# An antibody Fv against a gliding motility-associated domain

The surface covered by this antibody consisted of several neighbouring strands and a loop, with exposed lysines and arginines around a patch of isoleucine and tyrosine. It belonged to a gliding motility-associated C-terminal domain-containing protein from Bacteroidota, possibly represented here by just one domain.

Target sequence: MPNAFSPNGDGLNDIFRIPPDVAVILQEFAVYDRSGTKIFSTNNPEIGWDGTYKGSPKPLGTYIYILRGIVENKPVQLKETFYLVR

Starting Fv: VH: QVQLQQSGDDLVKPGASVKLSCKASGYTFTKDFMDWIKQRPGQGLEWIGRIYPGDGGTYYNEIFKGKATLTVDISSSTAYIQLSSLSSEDSAVYFCARQSDTGFYLAYWGQGTSVTVSS VL: DIQMTQSPASLSASVGETVTITCRTSGDIDNELAWYQQKQGKSPQLLVYNADNLADGVPSRFSGSGSVTQYTLKISSLQPEDFGNYYCQHVFQVPATFGGGTKVEIK

Computed backbone of the complex, before any changes:
């Protein structure tokens, strides 16, 4: 997973997502804000987070993702930080 | 091995303040939130709030704002809760708990510190 | 804030019986629910996370289920060591509220 993304509409890094070249059987990909509120969740590995919650852009800074599933034939359960920049 | 060692029990007078400690070991202290939980005698668990030691950010249950203050000392890997203007309703066991490596649920708990507010 | 309603407040059962404890939430918590066991005078211990995942070292007679706003902890073939208090907690947002607890007594 990347450690930052820039949802500014320039077509580069606008979506925080599982890289498309990674083989994954996804149970959950979720994003939380710094307080621990779940703001995005999907079980579809082709869907990513666009930096919004309920239609509003989220502020710059640190966010947390959780990834659960099977990645490259190995069970994975990750909790990591990443950055929203613009 | 993750361990959370809490400070010893306190007997305090109404109106005073107390500062309880929770010393963490066995992991990188700045990587995970530390939550604080209150339990009055014979009562359930109340979530007080959490602190992220990596940046010092704090998040409180509204009913504890003004009562509880969460801080950390990164150099000693210690989290603190300060309780102010103590009354009998503050008599409780206070737990620190660290979140799991993989989620926000509380995987590791300290042994608890009993605070007794007496007249 | 998400309110957590846990039921029953207490129950008594014989060894070998199956019991269920229910946690109802005031809003969808997307399976961000944990169950804890607390024995008298001890710290809580994690039993179940993500609504239905068993924590390491927890006996298989414990199971979690549910979704959206209603979640259940089931204890099959109740053992004497299962006496104690049980709490649900959502970790979906701040405040990460606990249920009111269920006291389980062995007959």
């Amino acid at each position: 997973m990347p450690n930052a993304f820039s949802p500014n509409g320039d077509g580069l890094n606008d979506i925080f997502r599982i890289p498309p070249d990674v083989a994954v059987i996804l149970q959950e990909f979720a994003v939380y804000d710094r307080s621990g509120t779940k703001i995005f969740s999907t079980n579809n590995p082709e869907i990513g987070w666009d930096g919004t919650y309920k239609g509003s852009p989220k502020p710059l800074g640190t966010y947390i993702y959780i990834l659960r599933g099977i990645v490259e034939n190995k069970p994975v359960q990750l909790k990591e930080t990443f950055y929203l920049v613009r | 091995q993750v361990q959370l060692q809490q400070s010893g029990d306190d007997l305090v007078k109404p109106g005073a303040s107390v500062k309880l400690s929770c010393k963490a070991s066995g992991y990188t202290f700045t990587k995970d939130f530390m939550d604080w939980i209150k339990q009055r005698p014979g009562q359930g668990l109340e979530w007080i709030g959490r602190i992220y030691p990596g940046d010092g950010g704090t998040y409180y249950n509204e009913i504890f704002k003004g009562k509880a203050t969460l801080t950390v000392d990164i150099s000693s890997s210690t989290a603190y809760i300060q309780l102010s203007s103590l009354s009998s309703e503050d008599s409780a066991v206070y737990f620190c708990a660290r979140q799991s490596d993989t989620g926000f649920y509380l995987a590791y708990w300290g042994q608890g510190t009993s605070v007794t507010v007496s007249s | 804030d998400i309110q957590m309603t846990q039921s029953p407040a207490s129950l008594s059962a014989s060894v070998g019986e199956t019991v269920t404890i229910t946690c109802r939430t005031s809003g969808d918590i997307d399976n961000e629910l944990a169950w804890y066991q607390q024995k008298q005078g001890k710290s809580p211990q994690l039993l179940v996370y993500n609504a239905d995942n068993l924590a390491d070292g927890v006996p298989s007679r414990f199971s979690g289920s549910g979704s959206v706003t209603q979640y259940t902890l089931k204890i099959s073939s109740l053992q004497p060591e299962d006496f104690g208090n049980y709490y649900c907690q959502h970790v979906f947002q701040v405040p990460a509220t606990f249920g009111g607890g269920t006291k389980v007594e062995i007959k």

All structures and effects here were computed, with each outcome decided by a model and none by an assay. Antibody residues carry H: or L: for the heavy or light chain and are numbered sequentially along each, while target residues have no prefix. Each candidate was made from, and compared with, the best design so far, called the baseline.

## The heavy chain across the target's face

The first candidate had leucine in place of H:Phe33, a CDR-H1 residue that rested against Ile64. Predicted binding, given this mutation, stayed level, and the baseline was kept. Leucine only grazed Arg34 and Ile64, and L:Asp30 stopped packing against Lys38. The phenylalanine's contact apparently contributed little.

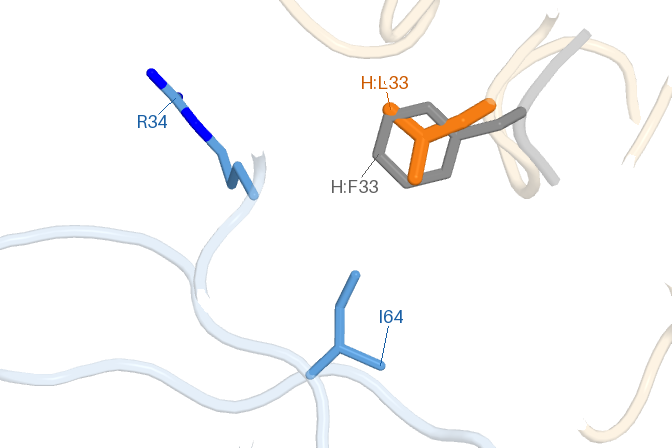
Leucine in place of H:Phe33 near Arg34 and Ile64, with the old side chain gray, the new one orange and target residues blue. Throughout, dashed lines are the polar contacts of just the one model drawn; the discussion ignores those that don't recur across predictions.

The next combined glutamate in place of H:Tyr59, tyrosine in place of H:Thr102, leucine in place of H:Gly103 and leucine in place of L:Asn50. H:Tyr59 had lain against Arg34 and Ser35, and H:Thr102 against Gln77. The backbone of H:Gly103 had hydrogen-bonded to Lys79, while L:Asn50 brushed Arg68. This sequence was predicted to bind more loosely and was dropped. It could not be placed reliably on the target, so no contacts explained the loss. Crowding in CDR-H3 and removal of the ring at H:59 were both possible causes.

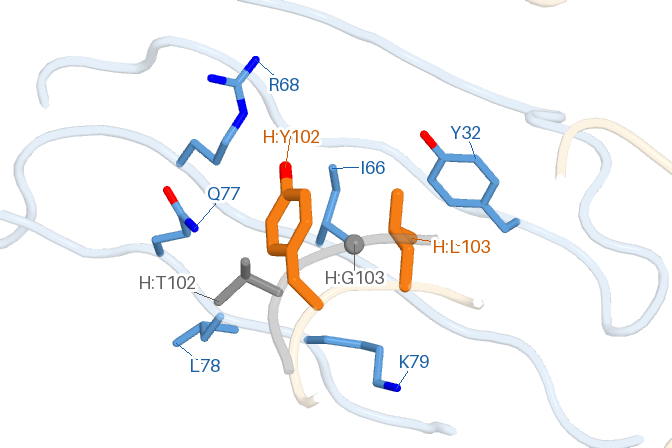
Tyrosine in place of H:Thr102 and leucine in place of H:Gly103, with Tyr32, Ile66, Arg68, Gln77, Leu78 and Lys79.

Methionine was then tried in place of H:Phe104, whose ring reached from CDR-H3 to Tyr32, Gly36, Ile64, Ile66 and Lys79. With it, the antibody ended up binding better in the model, and this became the baseline. Methionine packed against only Tyr32 and Gly36, so added contact was not the explanation. A flexible hydrophobic chain may have fitted more comfortably than a rigid ring.

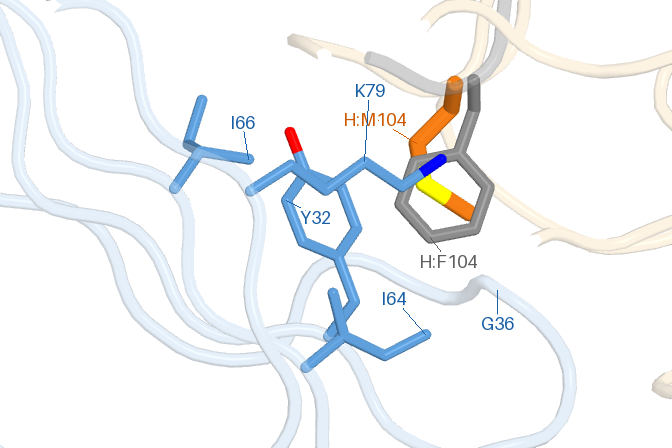
Methionine in place of H:Phe104, with Tyr32, Gly36, Ile64, Ile66 and Lys79.

On that background came histidine in place of H:Phe33, which now touched both Arg34 and Ile64. Computed binding rose, and the histidine was carried forward. It formed a hydrogen bond to the backbone of Arg34. Unlike phenylalanine or leucine, histidine can satisfy a polar backbone group, which probably accounted for the gain.

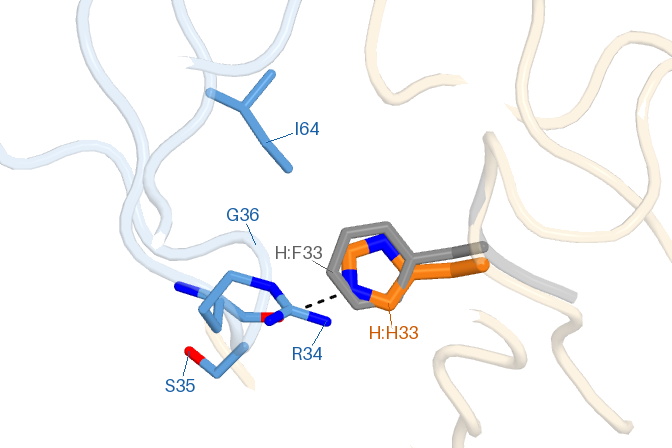
Histidine in place of H:Phe33, with Arg34, Ser35, Gly36 and Ile64.

Another candidate brought together glutamate in place of H:Lys31, phenylalanine in place of H:Tyr52, valine in place of H:Gly54 and asparagine in place of the framework residue L:Tyr49. H:Lys31 had formed a salt bridge with Glu80, and H:Tyr52 had leaned on Arg34. H:Gly54 had no stable contact, and L:Tyr49 just reached Gln77. The sequence containing these mutations bound more tightly in the prediction, and all four entered the baseline. H:Phe52 kept the Arg34 contact and added Thr62, whereas the other new residues made no lasting contact. Better packing or a more negative charge facing this basic surface could have helped, but no mutation could be credited alone.

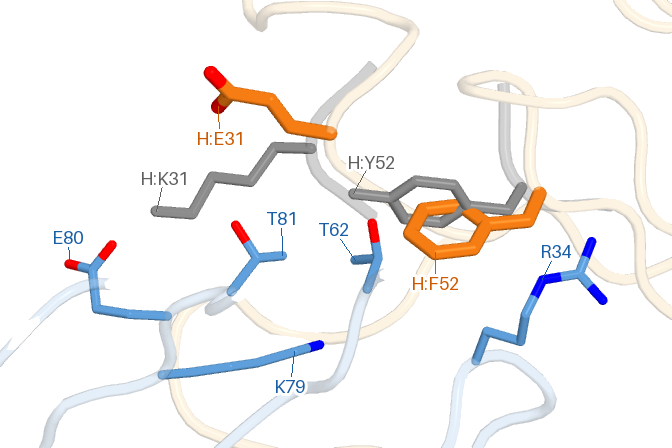
Phenylalanine in place of H:Tyr52 and glutamate in place of H:Lys31, with Arg34, Thr62, Lys79, Glu80 and Thr81.

## Beside Arg34, Lys79 and Arg68

In CDR-H2, aspartate was put in place of H:Gly57, which made only glancing contact with Arg34. The antibody ended up with about the same predicted binding, and glycine stayed. The aspartate did form a salt bridge with Arg34. That arginine already had H:Asp55 as a partner, so another acid may have offered little beyond the cost of shedding its water.

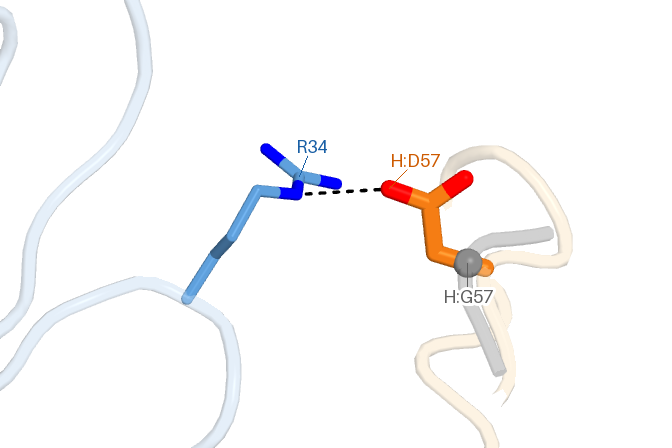
Aspartate in place of H:Gly57, beside Arg34.

Phenylalanine in place of H:Tyr59 removed the hydroxyl from a residue that hydrogen-bonded to Arg34 and packed against Arg34 and Ser35. Modelled binding stayed level, leaving the baseline unchanged. The ring retained its packing while the hydrogen bond disappeared, suggesting that the hydroxyl was dispensable.

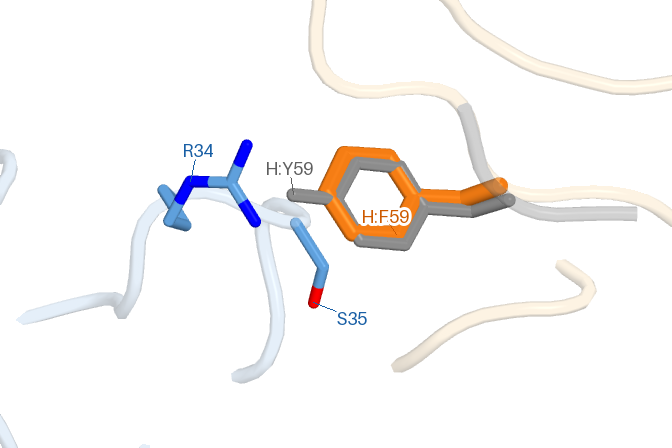
Phenylalanine in place of H:Tyr59, with Arg34 and Ser35.

In CDR-H3, glycine was tested in place of H:Ser100, whose backbone hydrogen-bonded to Lys79. This sequence was predicted to bind with unchanged tightness and was not adopted. The bond survived, and L:Asp30 gained a backbone hydrogen bond to Lys38. Since H:100 engaged the target through its main chain, the serine side chain probably mattered little.

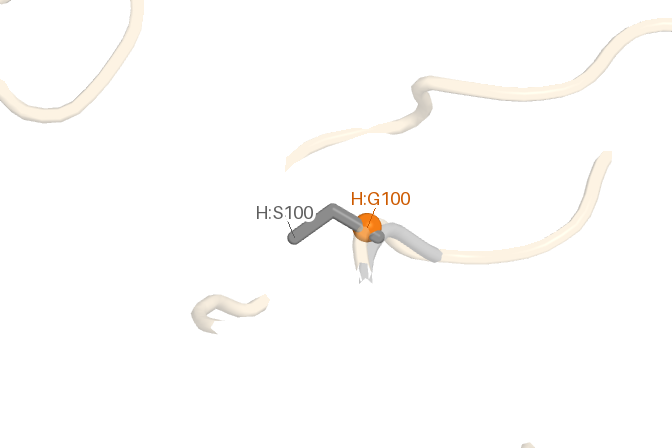
Close-up of glycine in place of H:Ser100, with no target residue near enough to be drawn.

A CDR-L2 candidate carried histidine in place of L:Asn50, a residue just within reach of Arg68. It ended up binding about as well as before in the model, so asparagine remained. Histidine packed against Arg68, but contact with a flexible side chain at the rim of the site may have been worth little.

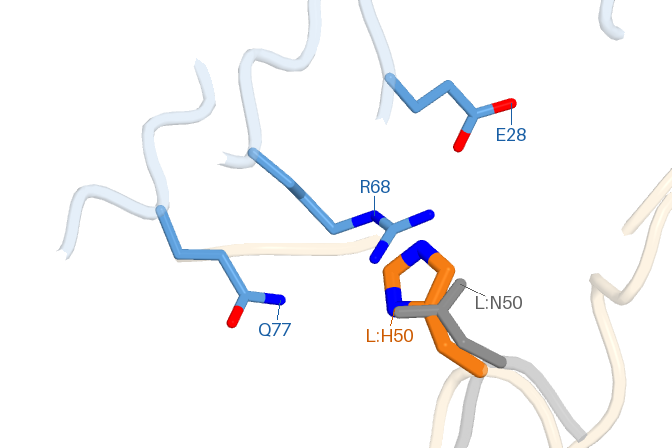
Histidine in place of L:Asn50, with Glu28, Arg68 and Gln77.

## Along the loop from Arg34 to Lys38

Leucine was tried in place of H:Tyr59, the residue that lay against Arg34 and Ser35 and hydrogen-bonded to the arginine. Predicted binding dropped steeply, and tyrosine was retained. Leucine touched only Ser35, and the damage spread: H:His33 and H:Arg50 lost their hydrogen bonds to the loop's backbone, and H:Met104 lost contact with Gly36. Because phenylalanine had been tolerated, the flat aromatic ring seemed to be the essential feature, perhaps bracing Arg34 so that the whole loop stayed seated.

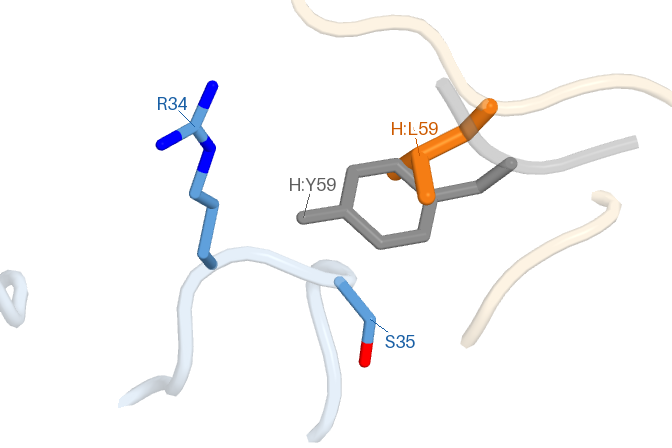
Leucine in place of H:Tyr59, with Arg34 and Ser35.

Glycine in place of H:Arg50 removed a CDR-H2 side chain that hydrogen-bonded to the backbone of Ser35. The sequence containing it was computed to bind more loosely and was set aside. Glycine had no persistent contact, and a new backbone hydrogen bond from L:Asp30 to Lys38 did not compensate. Arginine's long reach and hydrogen-bond donors probably suited the loop's backbone, despite the positive charges nearby.

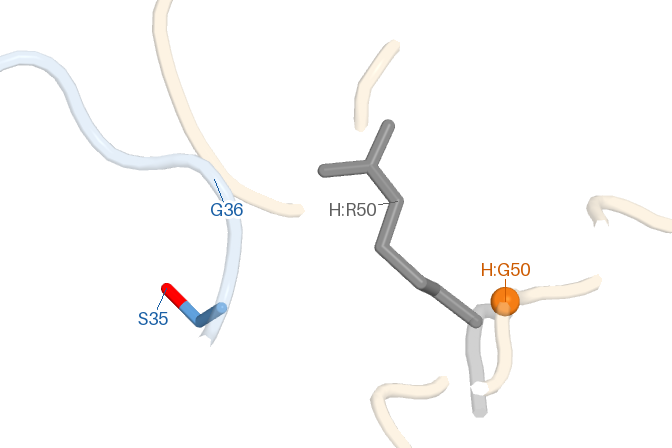
Glycine in place of H:Arg50, with Ser35 and Gly36.

The following candidate had glutamate in place of H:Asp101, tyrosine in place of L:Asp30, aspartate in place of L:Asn50 and methionine in place of L:Val94. H:Asp101 had skimmed Lys79, and L:Asn50 had skimmed Arg68. L:Asp30 had packed against Lys38 and formed a salt bridge with it, while sitting near the like-charged Glu28. L:Val94 had rested on Ser35. With this set, the antibody ended up binding far worse in the prediction, and none of it was kept.

H:Glu101 and L:Met94 made much the same contacts as their predecessors. L:Tyr30 offered Lys38 only a backbone hydrogen bond, and L:Asp50 packed against Arg68 but put a negative charge close to Glu28. Losing the salt bridge while merely relocating the repulsion was a plausible cause, though the mutations were not tested separately.

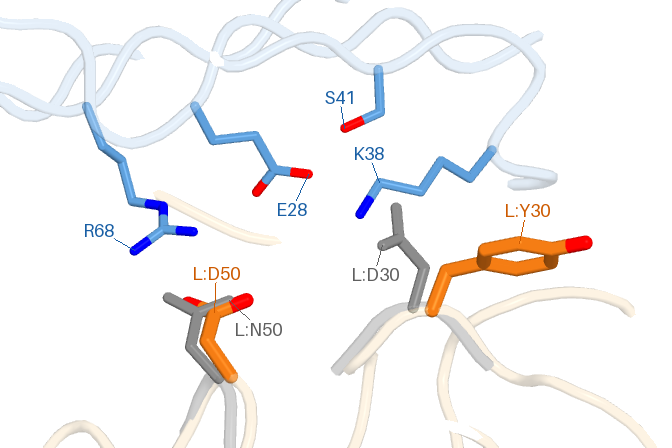
Tyrosine in place of L:Asp30 and aspartate in place of L:Asn50, with Glu28, Lys38, Ser41 and Arg68.

## The rim of the heavy-chain footprint

Glutamine was placed at H:57 instead of the glycine that brushed Arg34. Computed binding stayed level, and the baseline stood. Glutamine found no consistent partner. Together with the aspartate result, this suggested an exposed position where polar side chains neither helped nor hindered.

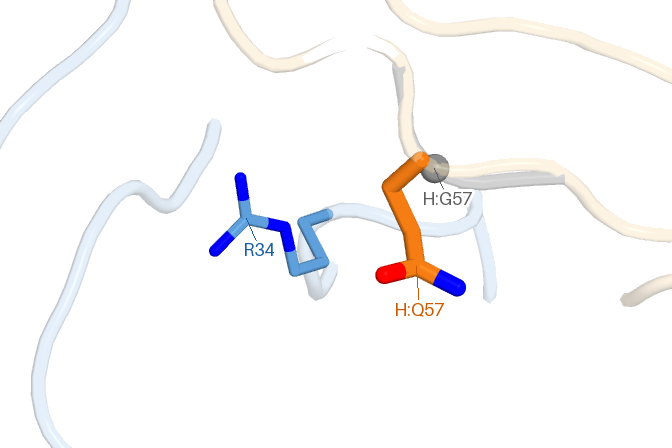
Glutamine in place of H:Gly57, near Arg34.

Tyrosine in place of H:Asp101 altered a CDR-H3 residue that only just met Lys79. This sequence bound with unchanged tightness in the model and was not taken forward. Tyrosine touched Lys79 just as lightly. The side chain probably pointed away from the interface, where its size and charge had little influence.

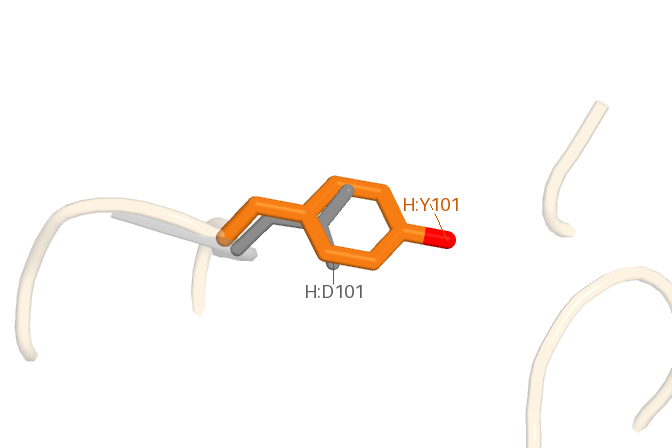
Close-up of tyrosine in place of H:Asp101, with no target residue near enough to be drawn.

## Partners of the basic residues and Ser35

One candidate combined histidine in place of H:Asp32, asparagine in place of H:Phe52, tyrosine in place of H:Asp55 and leucine in place of L:Phe92. H:Asp32 had formed a salt bridge with Lys79, and H:Asp55 another with Arg34. H:Phe52 had covered Arg34 and Thr62, while L:Phe92 had packed against Lys38 and hydrogen-bonded to it backbone to backbone. The antibody ended up with worse predicted binding, so the baseline was kept.

H:His32 and H:Asn52 made no stable contacts, and H:Tyr55 only packed against Arg34. L:Leu92 preserved the phenylalanine's interactions, although L:Asp30 lost its packing against Lys38. The missing salt bridges and H:52 ring were the likeliest causes, but their shares could not be separated.

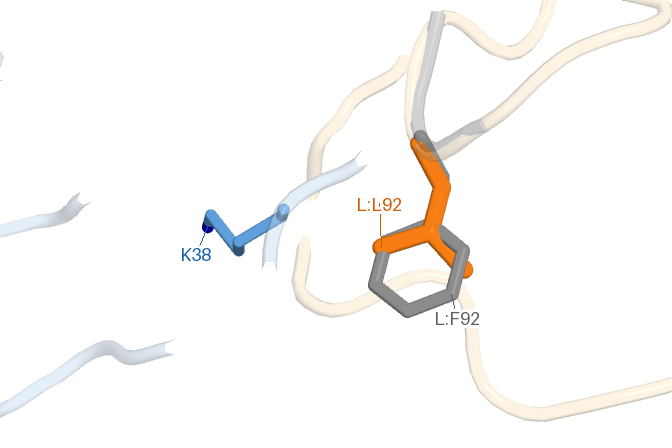
Leucine in place of L:Phe92, beside Lys38.

Another had lysine in place of H:Arg50, arginine in place of H:Phe52, isoleucine in place of H:Tyr59 and phenylalanine in place of H:Gln99. The first three original residues had held Arg34, Ser35 and Thr62 between them, and H:Gln99 had hydrogen-bonded to Lys79. Modelled binding fell sharply, and the candidate was discarded. No dependable arrangement of the complex emerged, leaving the cause uncertain. Isoleucine at H:59 may have repeated the problem seen with leucine, and arginine at H:52 may have repelled Arg34.

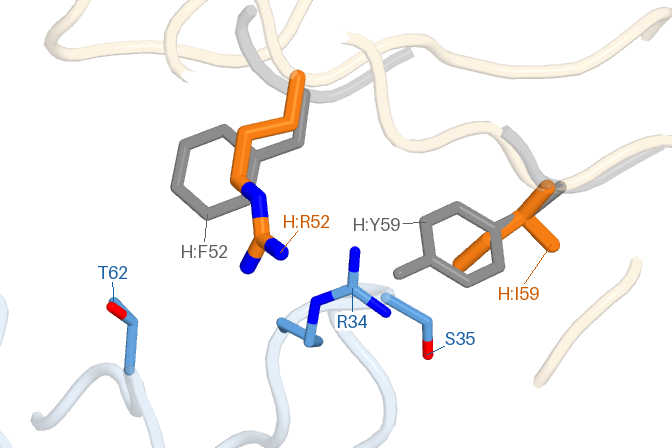
Arginine in place of H:Phe52 and isoleucine in place of H:Tyr59, laid onto the baseline's pose with Arg34, Ser35 and Thr62.

In CDR-L3, asparagine was tried in place of L:Val94, which packed against Ser35. The sequence containing it was predicted to bind more loosely, and valine stayed. Asparagine hydrogen-bonded to both the side chain and the backbone of Ser35, so the contacts alone did not explain the decline. Those bonds may not have repaid the cost of removing an amide from water and giving up nonpolar packing.

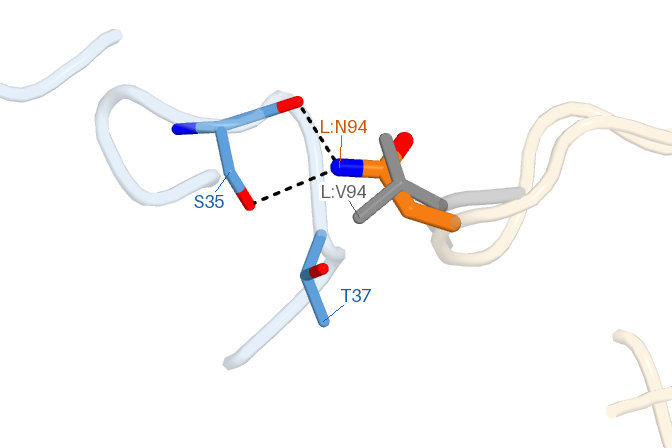
Asparagine in place of L:Val94, with Ser35 and Thr37.

## The resulting interface

The best design overall carried H:Glu31, H:His33, H:Phe52, H:Val54, H:Met104 and L:Asn49. It was predicted to bind far better than the starting Fv, with moderate confidence in the modelled interface.

Final Fv: VH: QVQLQQSGDDLVKPGASVKLSCKASGYTFTEDHMDWIKQRPGQGLEWIGRIFPVDGGTYYNEIFKGKATLTVDISSSTAYIQLSSLSSEDSAVYFCARQSDTGMYLAYWGQGTSVTVSS VL: DIQMTQSPASLSASVGETVTITCRTSGDIDNELAWYQQKQGKSPQLLVNNADNLADGVPSRFSGSGSVTQYTLKISSLQPEDFGNYYCQHVFQVPATFGGGTKVEIK

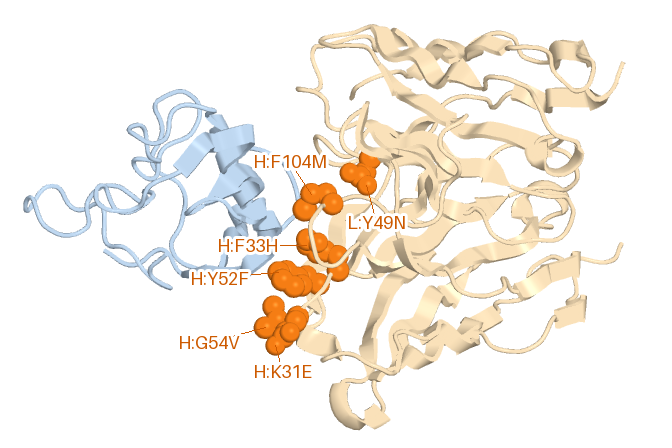
The whole final complex, with the target pale blue, the antibody pale orange and side chains that differ from the start as orange spheres.

The predictions favored a close hold on the loop from Arg34 to Lys38. This called for an aromatic ring at H:59 against Arg34 and Ser35, histidine at H:33 and arginine at H:50 bonding to the loop's backbone, and nonpolar valine at L:94. Flexible methionine was preferred to phenylalanine at H:104, beside Tyr32 and Gly36.

On evidence from the modelled contacts and combined mutations, the predictions also favored a ring at H:52 and acidic partners for the basic residues: H:Asp55 for Arg34, H:Asp32 for Lys79, and L:Asp30 with L:Glu32 for Lys38. H:Gln99 and the CDR-H3 backbone completed the hold on Lys79.

The mutations to avoid were those that removed the H:59 ring, stripped H:50 of its side chain or put an amide at L:94. Giving up the salt bridges or adding acid near Glu28 also looked risky. Single mutations at H:57, H:100, H:101 and L:50 brought no predicted gain, even when they added a contact.